The target is an anti-sigma factor antagonist from Solirubrobacter.

Target sequence: MAAIERFSTASRRIGETTHIEVHGELDCSTVPWLEGRMDAVLHDGHGPVVLDLSDLRFMDVSGLRLAVRLKARAQLHGVDLSLMEGPAPVERVFELTGMRPYVPRTARR

Starting binder: MTLKERVRELYKAFRRNRAEGRKEAAEFLLELVENPENEKEVEFVDAFLEFWVKYGIDGLEEFAKWWLENQ

Predicted structure:
């Protein structure tokens, strides 16, 4: 129960775009759960996908690595994956690692 | 160009000088993220990024050398 609440996802279809909302904390213990969900979405994907980081409370470098790997994997599958900007703690990881130019994020709505 | 050939070019670039190595590393990361050819390249970019973040972009010279020796 408590471990499940550390991390969750929700899926919504908005037009042709699939939005995957990510909640809680993204770290080495929760990355595998997001990766599994996203691999399934990318395998089935027939339209653009948005990975929405705006509701995460926390992300570390393992989350950053996952985001990069998912972006590459999406390209491999011919799926347009975009990453929605996270809150300040999440965006700070991209800034401090110097990875901001290589992993574009769209602004939150 | 094969993944091994690309890694060899990265190593050679660093051996010529740091600036060329850094430029090649940045171009290689973008290529891997935007145009991977297979799942092996996705796995490679994960290790490449891990090393870059942990040891800095200049550490990619040793990463390339190690990687080539372990293929």
């Amino acid at each position: 129960m408590a471990a499940i609440e550390r991390f969750s996802t929700a899926s919504r279809r908005i037009g042709e775009t699939t939005h995957i909302e990510v909640h809680g904390e993204l770290d080495c213990s929760t990355v595998p759960w997001l990766e599994g969900r996203m691999d399934a979405v990318l395998h089935d994907g027939h339209g653009p996908v948005v990975l929405d980081l705006s509701d995460l409370r926390f992300m570390d470098v393992s989350g950053l690595r996952l985001a990069v790997r998912l972006k590459a994997r999406a390209q491999l599958h011919g799926v347009d994956l975009s990453l929605m900007e996270g809150p300040a703690p999440v965006e700070r990881v991209f800034e401090l690692t110097g990875m901001r130019p290589y992993v574009p994020r769209t602004a939150r709505r | 160009m094969t993944l091994k050939e690309r890694v060899r070019e990265l190593y050679k670039a660093f051996r010529r000088n740091r600036a060329e190595g850094r430029k090649e590393a940045a171009e290689f990361l973008l290529e891997l993220v935007e145009n991977p050819e297979n799942e092996k390249e996705v796995e490679f970019v994960d290790a490449f990024l891990e090393f870059w973040v942990k040891y800095g972009i200049d550490g990619l010279e040793e990463f390339a050398k190690w990687w080539l020796e372990n293929q």

Every structure and every effect on binding described here comes from computation, not experiment.

Round 1 makes the replacement W52Y in the binder's third helix, where tryptophan lies against the target's M99 and Y102. In the prediction, W52Y appears to compromise binding, so the starting binder remains the working design. The tyrosine meets target T97 and M99 and hydrogen-bonds to the T97 backbone, but loses Y102, while binder V53 loses T97. The new bond probably cannot make up for the larger ring's packing.

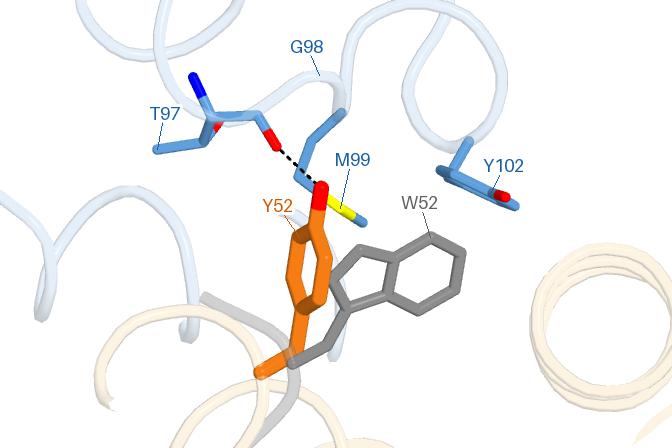
W52Y beside target T97, M99 and Y102, with the old side chain gray, the new one orange and target residues blue. Dashes in these pictures mark polar contacts in a single prediction; only those that persist from model to model count as bonds in the text.

Round 2 combines P36W and E50Y. The binder's loop residue P36 rests on target A72, Q75 and L76, while E50, in helix 3, forms a salt bridge with target R65. By the model's reckoning, this variant is a far weaker binder than the working design. It has no reliable placement on the target, so contacts cannot tell us which replacement is responsible.

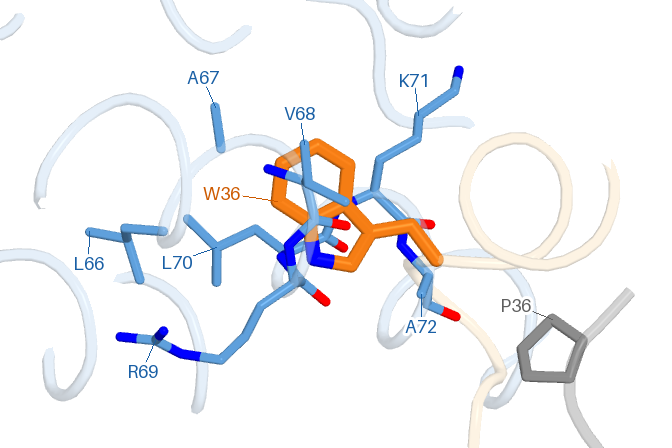
P36W laid onto the earlier design's pose, near target V68, R69, K71 and A72.

Round 3 changes only that proline, with P36L at the same A72, Q75 and L76 patch of the target. There is reason to expect that P36L makes binding much weaker. Again the bound arrangement is uncertain. Proline restricts the backbone, so both variants at this position may have lost a useful loop shape.

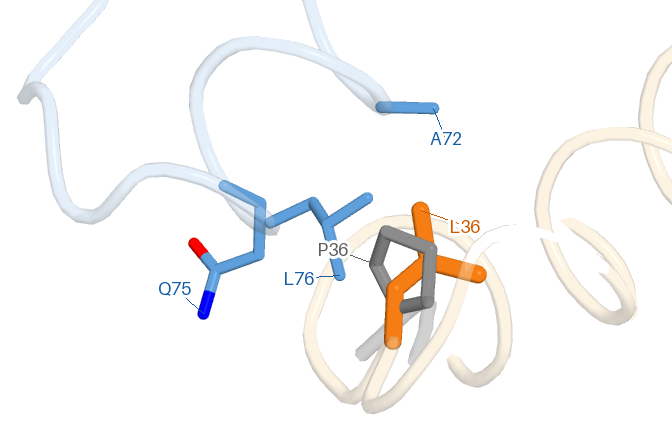
P36L with target A72, Q75 and L76.

Round 4 tries N38F in the binder's loop, where asparagine only grazes target L76. The predicted affinity trails that of the working design by a wide margin. No dependable contacts can be assigned to the phenylalanine. Asparagine often supports turns, so its value may lie in shaping the binder.

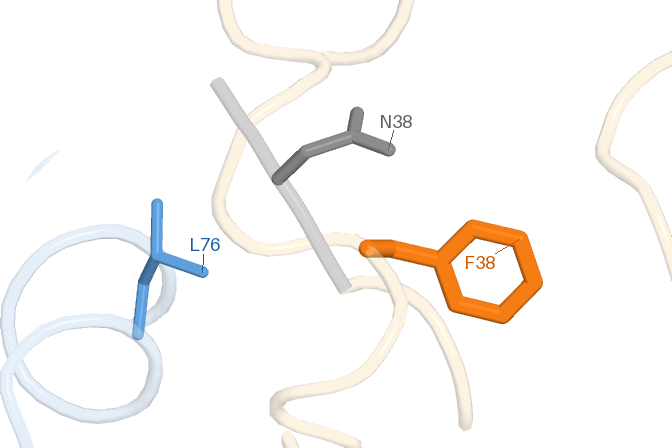
N38F laid onto the earlier design's pose, beside target L76.

Round 5 pairs L29Y with N38I. Binder L29, in helix 2, leans on target Y102, and N38 skims target L76. With these replacements, the binder's computed affinity falls steeply, and the model cannot settle on a bound position. Losing the asparagine is a suspect shared with round 4, although crowding by the tyrosine could also contribute.

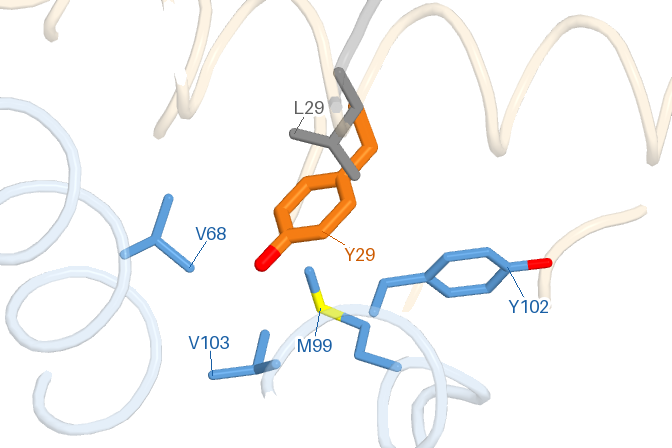
L29Y among target V68, M99, Y102 and V103.

Round 6 brings V33T and E39I. Binder V33, in helix 2, touches target K71, and E39, in helix 3, makes a salt bridge with target R73. After these replacements, the binder likely binds far more loosely. The modelled complex is too uncertain to read. One change adds a hydroxyl to a nonpolar contact and the other puts a branched hydrocarbon in place of a charge, and either could be costly.

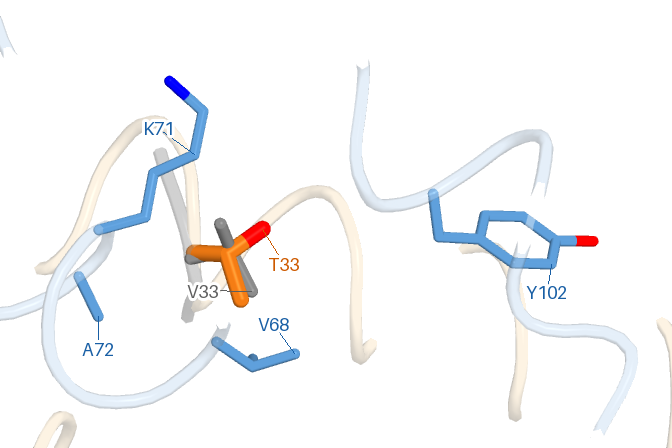
V33T with target V68, K71, A72 and Y102.

Round 7 introduces L30K and E37K. Binder L30, in helix 2, sits against target Y102, and the loop residue E37 brushes target L76. The pair appears to boost binding in the prediction, and both replacements enter the working design. Each lysine keeps its predecessor's contact. Elsewhere, binder A26 trades packing against Y102 for a backbone hydrogen bond to it, L29 reaches target M99, and W52 loses Y102. This rearrangement may help, but neither lysine can be credited alone.

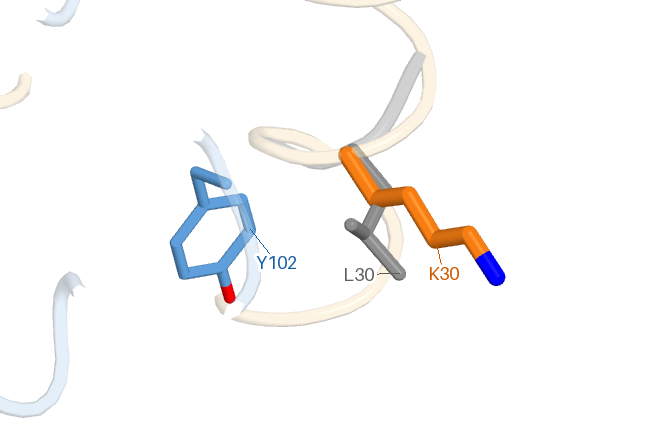
L30K beside target Y102.

Round 8 makes L49V in helix 3, where the binder's leucine contacts target R65, V68 and M99. By the model's reckoning, the L49V variant is a stronger binder than the working design, and it takes over that role. Valine keeps V68 and M99 while giving up R65, and binder W52 regains target Y102. The shorter side chain plausibly lets the helix settle better against this nonpolar patch.

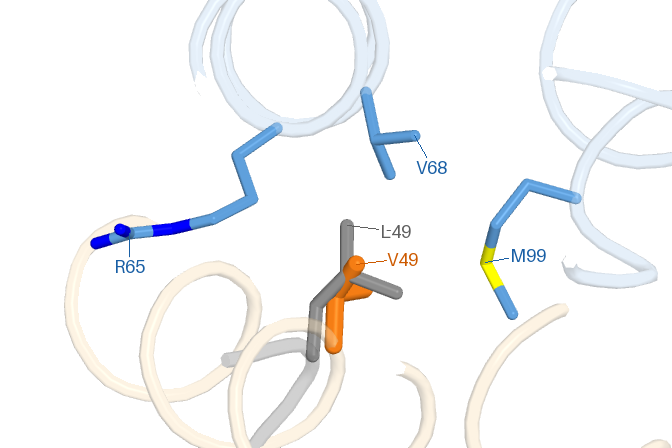
L49V with target R65, V68 and M99.

Round 9 tries M1P at the binder's amino terminus, where methionine has no lasting contact with the target. There is reason to expect that binding becomes neither stronger nor weaker, and the replacement is not kept. Proline also stays out of the interface, which probably explains the indifference.

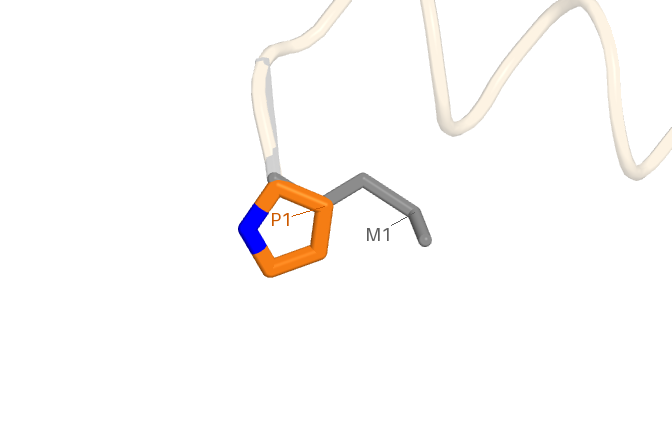
M1P, with no target residue near enough to draw.

Round 10 reverses a charge with E39K, at the binder glutamate that pairs with target R73. The predicted affinity roughly equals that of the working design, which keeps E39. The salt bridge disappears, and lysine merely grazes target L76. Apparently this ion pair contributes little, as often happens when water competes for the charges.

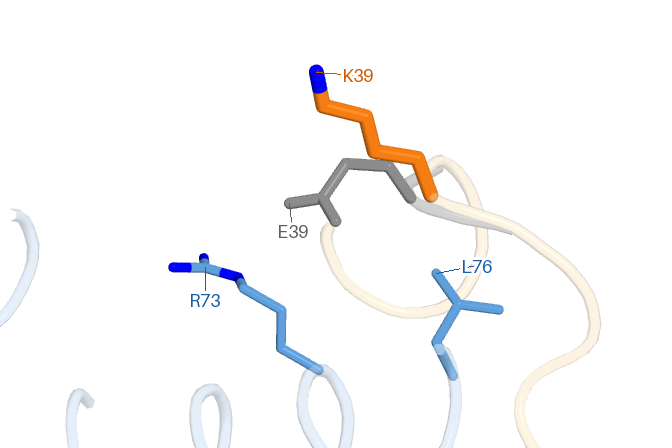
E39K with target R73 and L76.

Round 11 joins A26G and W52F. Binder A26, in helix 2, has a backbone hydrogen bond to target Y102, and W52 covers target M99 and Y102. With these changes, modelled affinity falls, and neither is adopted. Glycine retains only a faint touch on Y102. Phenylalanine contacts target G98, M99 and Y102, and binder V45 picks up target V68. The lost bond or the smaller ring could outweigh those additions.

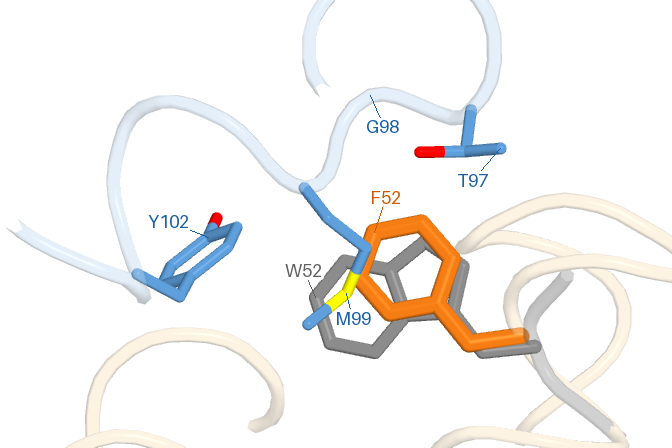
W52F beside target T97, G98, M99 and Y102.

Round 12 makes L10V in the binder's first helix, at a position with no consistent target contact. After L10V, the binder likely binds as before, according to the model, and the working design stands. Valine does not engage the target either, and the fold seems to tolerate the smaller residue.

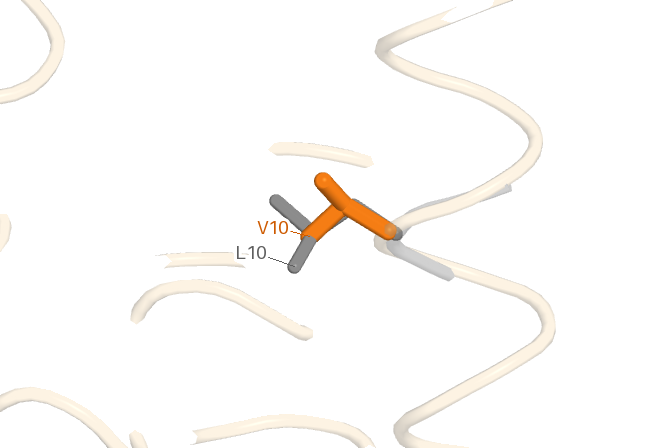
L10V, with no target residue within drawing range.

Round 13 takes W52F alone, replacing the tryptophan that spans target M99 and Y102. In the prediction, W52F appears to weaken binding, so tryptophan stays. Here phenylalanine holds M99 but loses Y102. Every variant with a smaller ring at this position has fared worse, even the one in round 11 that still reached Y102, which suggests that the breadth of the indole ring matters.

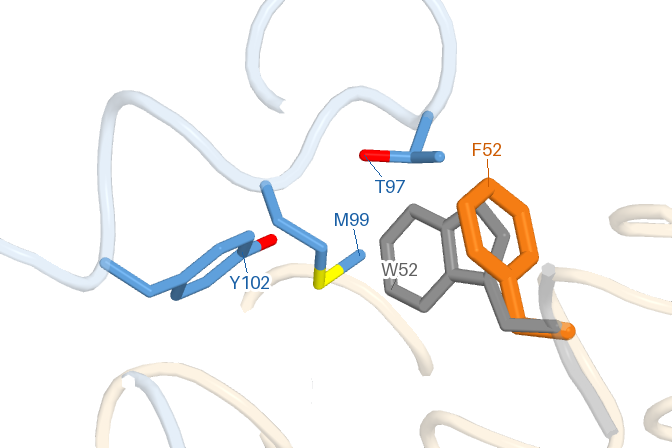
W52F with target T97, M99 and Y102.

Round 14 combines A26G with K30L, restoring the binder's original leucine. A26 hydrogen-bonds through the backbone to target Y102, and K30 lies against the same tyrosine. By the model's reckoning, this variant is about as good a binder as the working design, which is retained. Glycine keeps the bond this time, and leucine keeps the packing. Unless the changes offset each other, neither old side chain is essential. That hints at a role for E37K in round 7, although it is never tested alone.

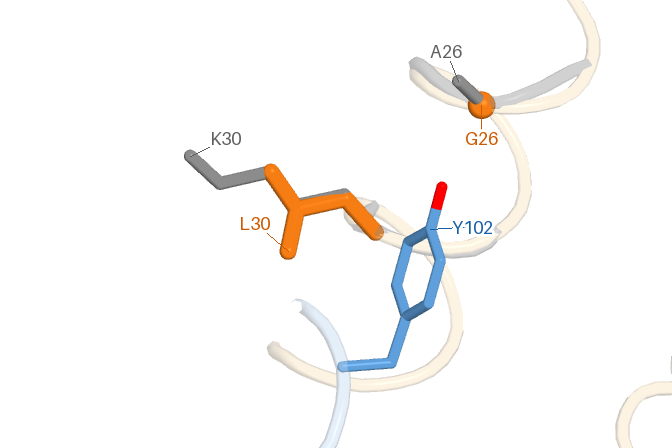
K30L and A26G around target Y102.

Round 15 shortens the binder's acidic partner for target R73 with E39D. There is reason to expect essentially unchanged binding, and E39 remains. Aspartate makes no salt bridge and only skims target L76. Together with E39K, this suggests that the bridge is dispensable, and that its loss alone is unlikely to explain round 6.

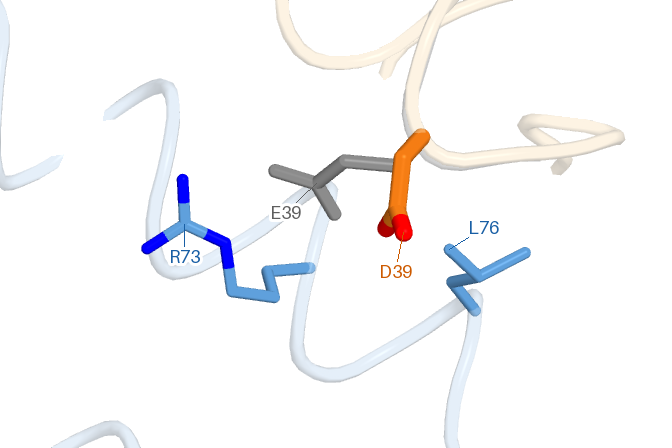
E39D with target R73 and L76.

Round 16 places V42E in helix 3, where the binder's valine nestles among target R69, A72 and R73. The predicted affinity trails far behind that of the working design, so valine stays. Glutamate forms salt bridges with both arginines but loses A72. Binder E39 also loses its bridge to R73, while at target Y102, binder K30 loses contact and A26 exchanges its hydrogen bond for packing. A charge in this snug site may be costly to bury and may shift the whole binder, despite the attractive pairing.

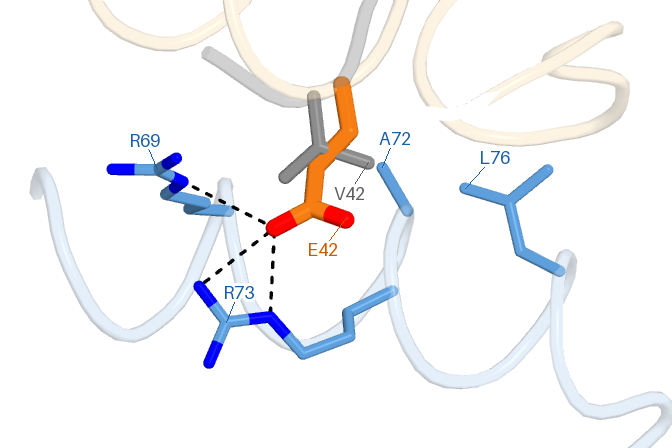
V42E among target R69, A72, R73 and L76.

The best design overall is the one from round 8, carrying L30K, E37K and L49V. It is predicted to bind far better than the starting binder, and its interface is modelled with confidence.

Final binder: MTLKERVRELYKAFRRNRAEGRKEAAEFLKELVENPKNEKEVEFVDAFVEFWVKYGIDGLEEFAKWWLENQ

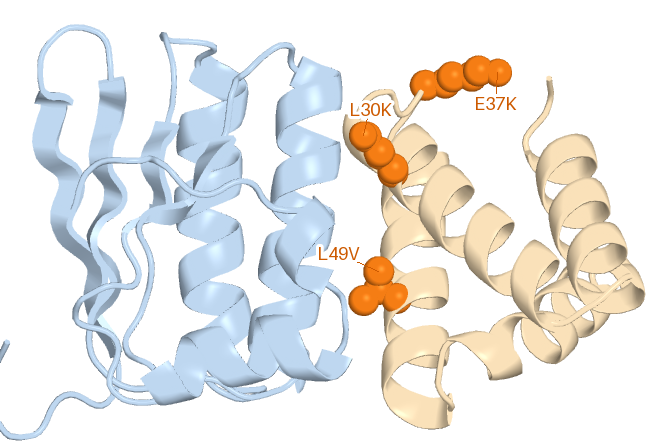
The final complex, with the target pale blue, the binder pale orange and side chains that differ from the start as orange spheres.

Against this target, the predictions favor closely fitted nonpolar side chains along the binder's third helix: valine at 42 against target A72 and the neighboring arginines, valine over leucine at 49 against V68 and M99, and tryptophan at 52 across M99 and Y102. Binder V53 extends this surface to target V61 and T97. Acidic binder residues flank it, D46 pairing with target R65 and R69 and E50 with R65, though the contributions of these three positions are not isolated.

On helix 2, the favored design surrounds target Y102 with a backbone hydrogen bond from position 26, leucine at 29, and a long side chain at 30, where either lysine or leucine seems to serve. Binder V33 meets target K71, and E34 makes a backbone hydrogen bond to target Q75. In the binder's loop, the predictions favor keeping P36 and N38, with lysine at 37 a possible benefit, while nearby position 39 accepts either charge. They argue against a smaller aromatic ring at 52, bulky hydrophobic residues at 36 or 38, and glutamate at 42, even though it offers new salt bridges.